The target, a cupin from Streptomyces: MGTQSGQPGRVTVVGPSERRPGPPTPGMERQEAFATQDMWSGLIRTAPGMVSGWHHHGDYDTVVYVLSGRVKIDFGAGGADSVTGRPGDFIRVPRDTVHREGNPSAEPAEALVLRVGKGPSTFNVEGPAS

The starting binder, a 122-residue nanobody: QVQLQESGGGSVQPGGSLTLSCAASGYDISKYYFGWFRQAPGKENEGVAAITINGGDTTYADSVKGRFTISRDNAKDTVYLRMNSLKPEDTAIYYCASAKFNPDRWGYDVYWGQGTQVTVSS

Modelled complex:
């Protein structure tokens, strides 16, 4: 039936004035560009020296691309492991990985965040992995 | 305008303690995030400790965890860095900084103090 012939998906743009604010987090401002059934994309800006609480993203794989400043991810048993991304670096946080992120630099940090997965995307926990 | 002034620096032997103060004037510090940063000779400026607006969450560089404590007293417009078990590697100029998110620019306004010298040597 020709009636099911759909128009192909449209290519779209979200400019800076069209991004939606994310939930407020002290010291970490988020702006959402796209949120679909299986993808979230947006920007995060983090005040100098600030660190998030411990959390994981459930069934989402997360990629961070650092635009400015630094992004440090703490993870592993007792929070003993870490990596630090500089402008131009990609960081991947696998699904179900307890972590926290922060900006160890003296300047504000900015990063692109992409998550691919399903279900609830943030689960706050009381501390690092055991 | 907004001004931050550090004090409490000085010379101390390894294993000693110091408490730095950061006095703020010209604004209501209860609406700002604060951090301590340091710059040793020949090194980049590095974050040492940070504290949220409400004082509920703090963070520390790995090199100072367990030895340094940041706190804030909003009634006195003052932020503190208590430094214990000092090492020669802690020798640096220490700076206080404050930050407030500016939604009109979608960015942080950051203000710096003048710095205070900490020297740890035998």
């Amino acid at each position: 039936m020709g009636t099911q012939s759909g128009q192909p998906g449209r290519v779209t743009v979200v400019g800076p004035s069209e991004r939606r604010p994310g939930p407020p987090t002290p010291g970490m401002e988020r702006q959402e560009a796209f949120a679909t059934q299986d993808m979230w994309s947006g920007l995060i800006r983090t005040a100098p020296g600030m660190v998030s609480g411990w959390h994981h993203h459930g069934d989402y794989d997360t990629v961070v691309y650092v635009l400015s400043g630094r992004v440090k991810i703490d993870f592993g048993a007792g929070g003993a492991d870490s990596v630090t991304g500089r402008p131009g670096d990609f960081i991947r946080v696998p699904r179900d990985t307890v972590h926290r992120e922060g900006n160890p630099s003296a300047e504000p940090a900015e990063a692109l965040v992409l998550r691919v997965g399903k279900g609830p995307s943030t689960f706050n926990v009381e501390g690092p992995a055991s | 305008q907004v001004q931050l002034q550090e004090s409490g620096g000085g010379s101390v032997q390894p294993g000693g303690s110091l408490t730095l103060s950061c006095a703020a004037s010209g604004y209501d510090i209860s609406k700002y995030y604060f951090g301590w940063f340091r710059q040793a000779p020949g090194k980049e400026n590095e974050g040492v400790a940070a504290i949220t607006i409400n004082g509920g969450d703090t963070t520390y560089a790995d090199s100072v965890k367990g030895r340094f404590t940041i706190s804030r007293d909003n009634a006195k417009d003052t932020v503190y860095l208590r430094m214990n078990s000092l090492k020669p590697e802690d020798t640096a100029i220490y700076y206080c900084a404050s930050a407030k998110f500016n939604p009109d620019r979608w960015g942080y306004d950051v203000y710096w103090g003048q710095g205070t010298q900490v020297t740890v040597s035998s």

The site combines strand residues of the target, including M28 to Q31 and L43 to T46, with loops around P26, A47 to V51 and P104 to P108. Numbering runs sequentially along each chain, not by an antibody scheme. Every structure and outcome here, including anything said about binding, was computed rather than measured. The starting nanobody had no reliably predicted position on the target, and each step was compared with the best design up to that point, the working design.

The first step paired T59V in the binder's CDR2 with Y108L in CDR3, and it ranked lower. Both mutations traded a hydroxyl-bearing side chain for a purely hydrocarbon one. With no trustworthy pose before or after, there were no contacts to explain the drop.

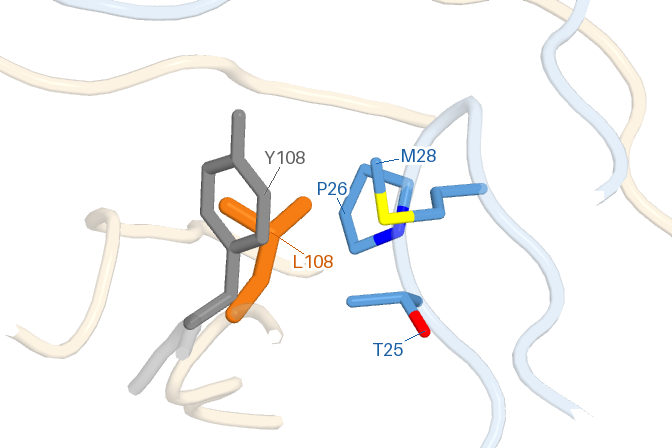
Y108L near target T25, P26 and M28, with the old binder laid onto the new pose, the old side chain in gray, the new one in orange and target residues in blue. Only one of the repeated predictions is pictured each time, with dashes for its possible hydrogen bonds; the text goes by what most predictions agree on, which may be fewer bonds.

A99Y, in CDR3, was predicted to be harmful. A large aromatic ring replaced a methyl group, but the nanobody's placement remained uncertain and the reason for the loss unclear.

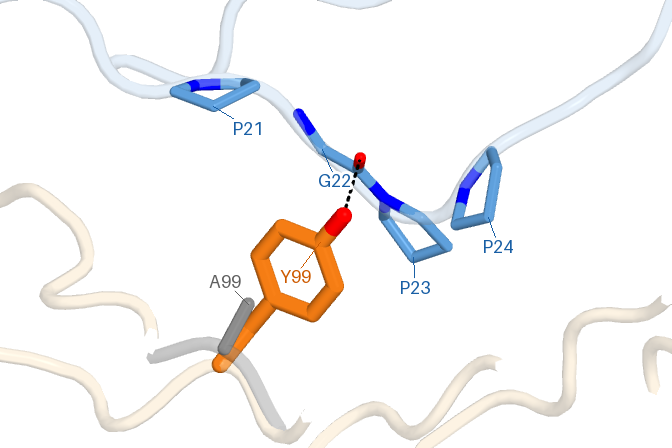
A99Y near target P21, G22, P23 and P24, with the old binder laid onto the new pose.

A99M was predicted to improve binding and became the working design. The nanobody now had a well-defined pose, with M99 resting against the target's P48. A flexible, nonpolar methionine may fit a proline ring here in a way that short alanine and bulky tyrosine could not.

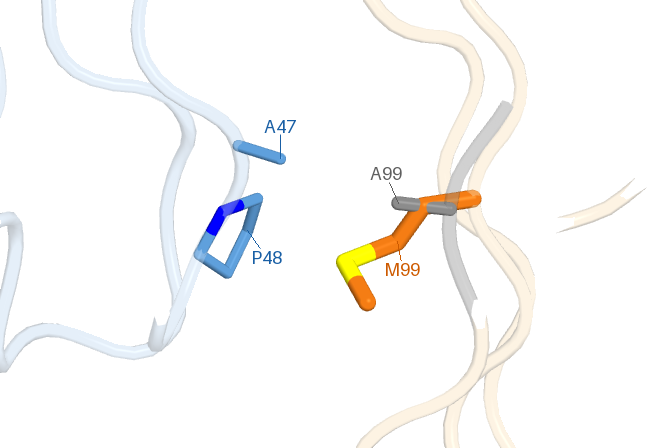
A99M with target A47 and P48.

K100R and W106Y, both in CDR3, together ranked far lower. K100 had made no consistent contact, whereas W106 had lain across the target's R30, Q31, L43, I44, R45 and E110, with its backbone hydrogen-bonded to R45. The pose became unreliable, and neither mutation could be blamed separately.

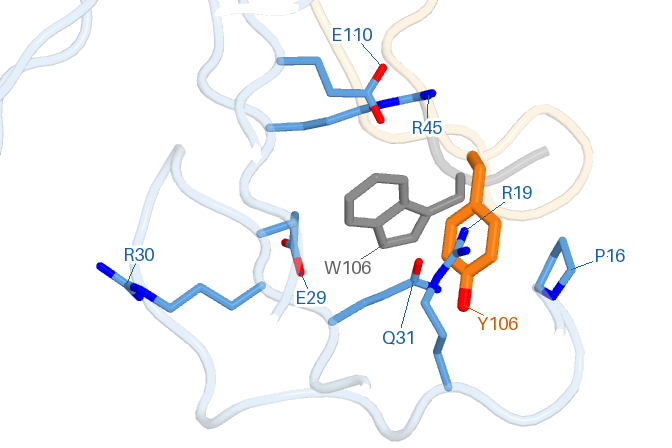
W106Y, laid onto the earlier design's pose, with target P16, R19, E29, R30, Q31, R45 and E110.

W106G was predicted to be harmless, ranking about level, and the working design kept its tryptophan. Glycine gave up all the side-chain packing but preserved the backbone hydrogen bond to the target's R45. Meanwhile, the binder's F101 gained contact with R45, and the binder's R105 no longer sat near that like charge. These shifts may have offset the missing ring.

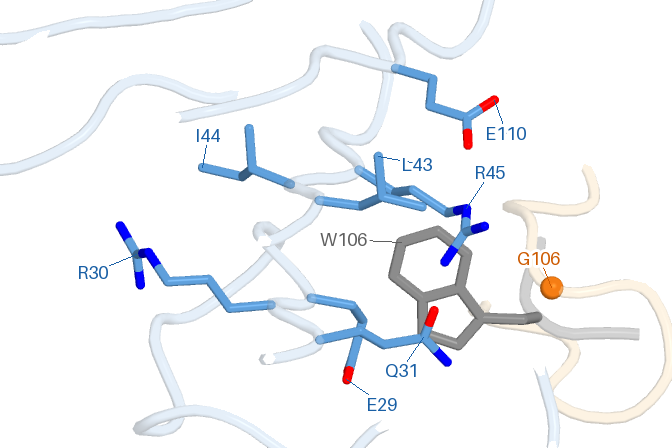
W106G with target E29, R30, Q31, L43, I44, R45 and E110.

Y108F was computed to be favorable and was carried forward. The tyrosine had hydrogen-bonded to the backbone of the target's G27 while touching G27, R45, T46, A47 and P108. Phenylalanine lost that bond and the P108 contact but reached the target's E29. Elsewhere, the binder's W106 let go of target I44, and the like-charge approach between binder R105 and target R45 disappeared. The hydroxyl seemed dispensable, and a slight resettling of the loop may explain the gain.

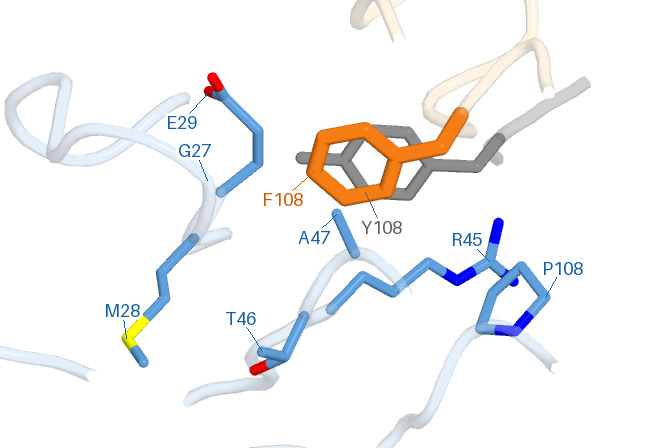
Y108F with target G27, M28, E29, R45, T46, A47 and P108.

Combining W106R with F108T was predicted to impair binding severely. Both aromatic rings flanking the target's R45 were gone, and no dependable pose remained. Arginine could have been repelled by the target's R30 and R45, and threonine could have been too small to cover F108's patch, but the pair left these possibilities unresolved.

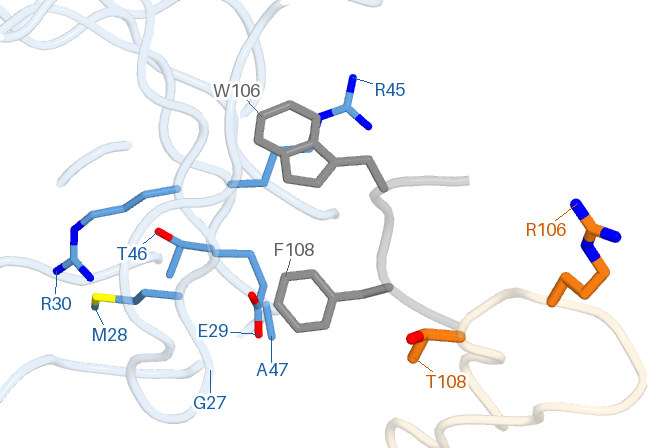
F108T and W106R, laid onto the earlier design's pose, with target G27, M28, E29, R30, R45, T46 and A47.

The variant with T52F in CDR2 and W106L was expected to be a much weaker binder. T52 had no stable contact to lose, while W106 had covered the target's R30, Q31, L43 and R45. The predicted placement became uncertain. Since glycine had been tolerated at 106, added bulk at 52 or an awkward leucine shape seemed as plausible as lost packing.

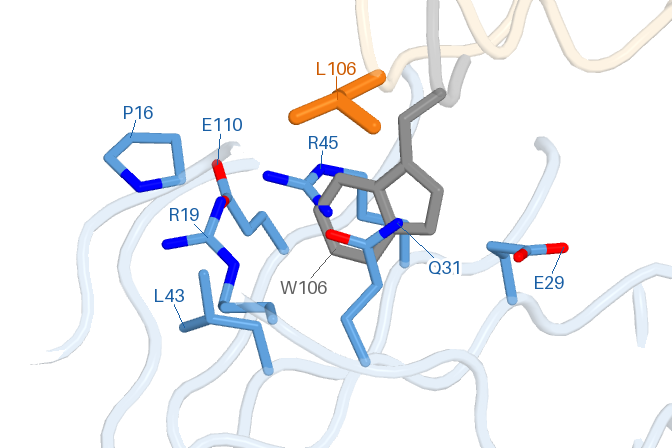
W106L with target P16, R19, E29, Q31, L43, R45 and E110.

M99L with F101N, both in CDR3, proved strongly unfavorable in the computation. M99 had touched the target's P48 and F101 its E29, and the variant had no convincing pose. Branched leucine might not reproduce methionine's reach, and asparagine offers little nonpolar surface, though their effects could not be separated.

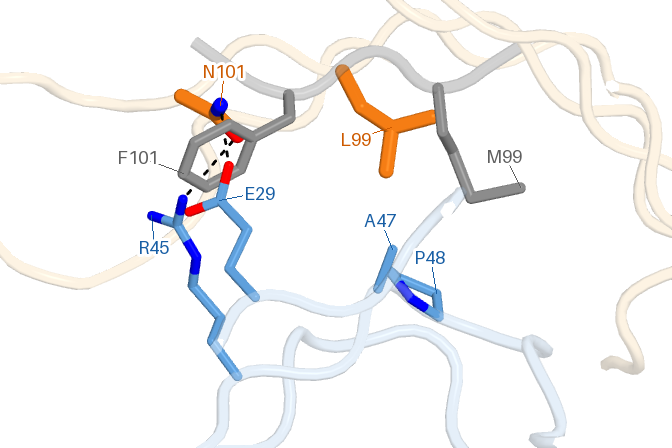
M99L and F101N with target E29, R45, A47 and P48.

F101L alone also ranked far lower. Phenylalanine's only steady partner had been the target's E29, yet with leucine the whole pose was in doubt. Being hydrophobic was apparently not enough. The flat ring may suit the glutamate's carbon chain or help shape CDR3.

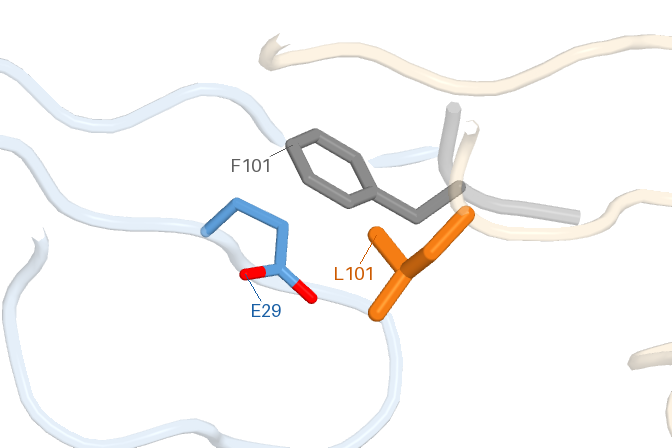
F101L, laid onto the earlier design's pose, with target E29.

R105W, in CDR3, was predicted to weaken binding. Both side chains merely grazed the target's R45, and the binder's W106 regained its contact with target I44. The new ring found no real surface to cover, but the contacts did not explain the decline.

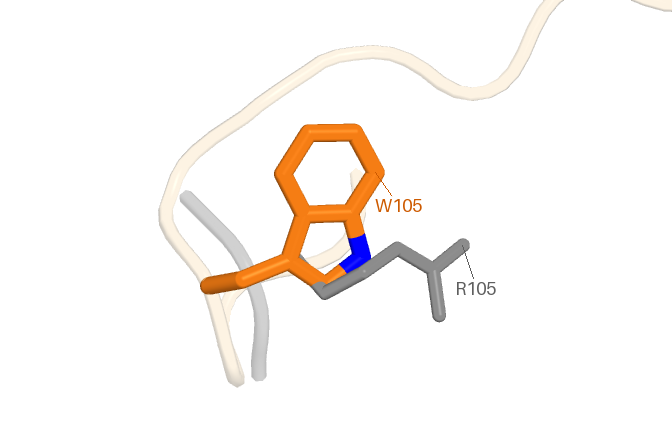
R105W, with no target residue close enough to be drawn.

I53P in CDR2 together with F108W ranked far higher, and both entered the working design. Position 53 had no lasting target contact either way. W108 kept phenylalanine's contacts with the target's G27, E29, R45, T46 and A47, added target P108, and hydrogen-bonded to the backbone of R45. Tryptophan offers a broader ring and an NH donor, which could suit this patch, although this step alone could not divide the credit.

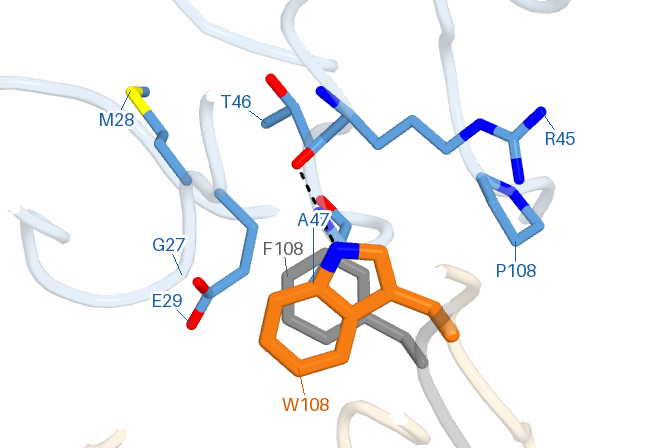
F108W with target G27, M28, E29, R45, T46, A47 and P108.

W106Y, now on its own, was predicted to be very harmful. Tyrosine kept the backbone hydrogen bond to the target's R45 and still touched Q31, but lost the packing against R30, L43 and R45. The binder's F101 gained contact with R45, as it had with glycine at 106. Lost packing alone would not explain why glycine fared well, so tyrosine may fit poorly, or the position may have become more demanding after the intervening mutations.

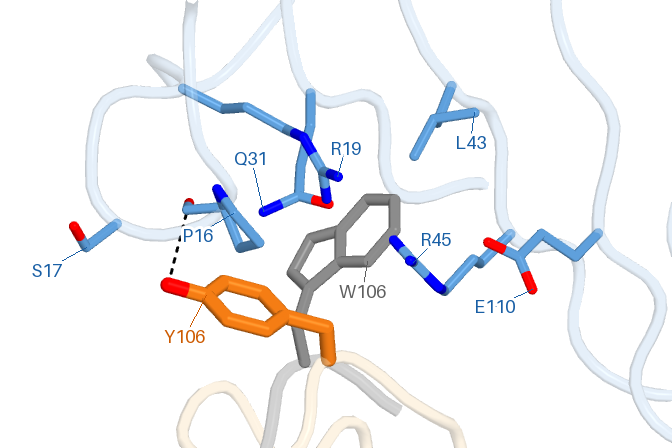
W106Y with target P16, S17, R19, Q31, L43, R45 and E110.

T52F with W108K ranked far below the working design. T52 had only brushed the target's P26, whereas W108 had been extensively engaged, and the variant could not be placed reliably. Lysine would remove the ring and bring a positive charge near the target's R45, but T52F may also have contributed.

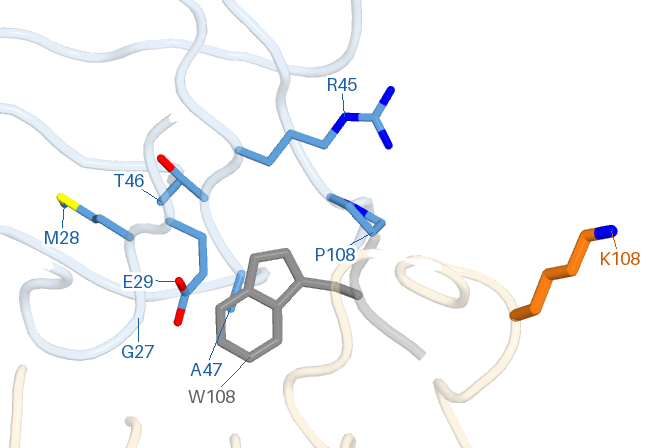
W108K, laid onto the earlier design's pose, with target G27, M28, E29, R45, T46, A47 and P108.

W108F, with P53 left in place, was computed to be strongly unfavorable. Phenylalanine still met the target's E29, R45, T46, A47 and P108, but lost G27 and the hydrogen bond to the R45 backbone. This isolated tryptophan's contribution and suggested that it supplied much of the earlier gain.

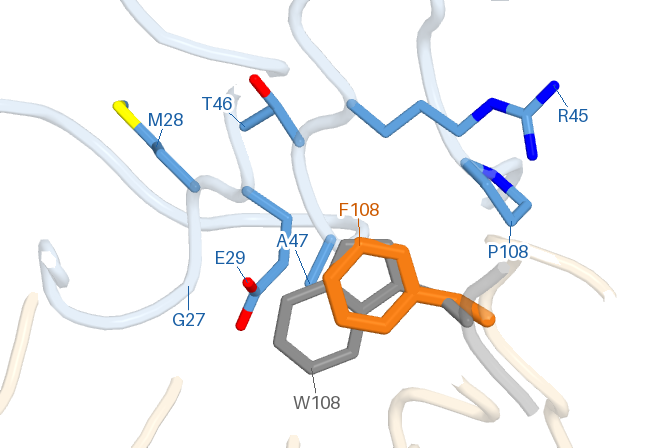
W108F with target G27, M28, E29, R45, T46, A47 and P108.

The best design overall carried I53P, A99M and Y108W. It ranked far above the start and had a confidently predicted interface.

Its sequence: QVQLQESGGGSVQPGGSLTLSCAASGYDISKYYFGWFRQAPGKENEGVAAITPNGGDTTYADSVKGRFTISRDNAKDTVYLRMNSLKPEDTAIYYCASMKFNPDRWGWDVYWGQGTQVTVSS

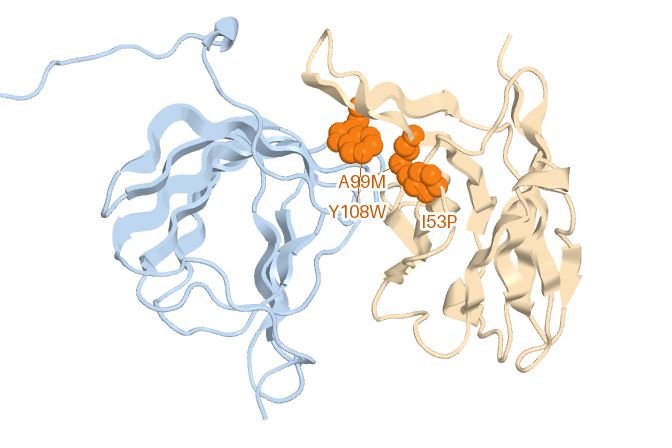
The whole final complex, with the target in pale blue, the binder in pale orange and side chains that differ from the start as orange spheres.

For this target, the predictions favor a CDR3 built around the target's R45. At binder position 108 they favor tryptophan, which covers the neighboring surface and donates a hydrogen bond to the backbone. At 106 they favor tryptophan over tyrosine, although glycine, which kept the backbone hydrogen bond, was tolerated in an earlier design. They also favor flexible methionine at 99 against the target's P48, and phenylalanine at 101 against its E29.

Other modelled contacts were never tested individually. The binder's Y33 and T59 hydrogen-bonded to the backbones of target G27 and G49, and its hydrophobic F37, V110 and W112 met the loops carrying target P48, A106 and P108. Acidic framework residues formed salt bridges, binder E44 with target R70 and binder D62 with target K72 and R100.

The predictions argue against tyrosine at binder positions 99 or 106, leucine at 101, tryptophan at 105 and a smaller ring at 108. Phenylalanine at 52, leucine at 99 or 106, arginine at 106 and nonaromatic residues at 108 deserve caution too, though they lost only alongside other mutations.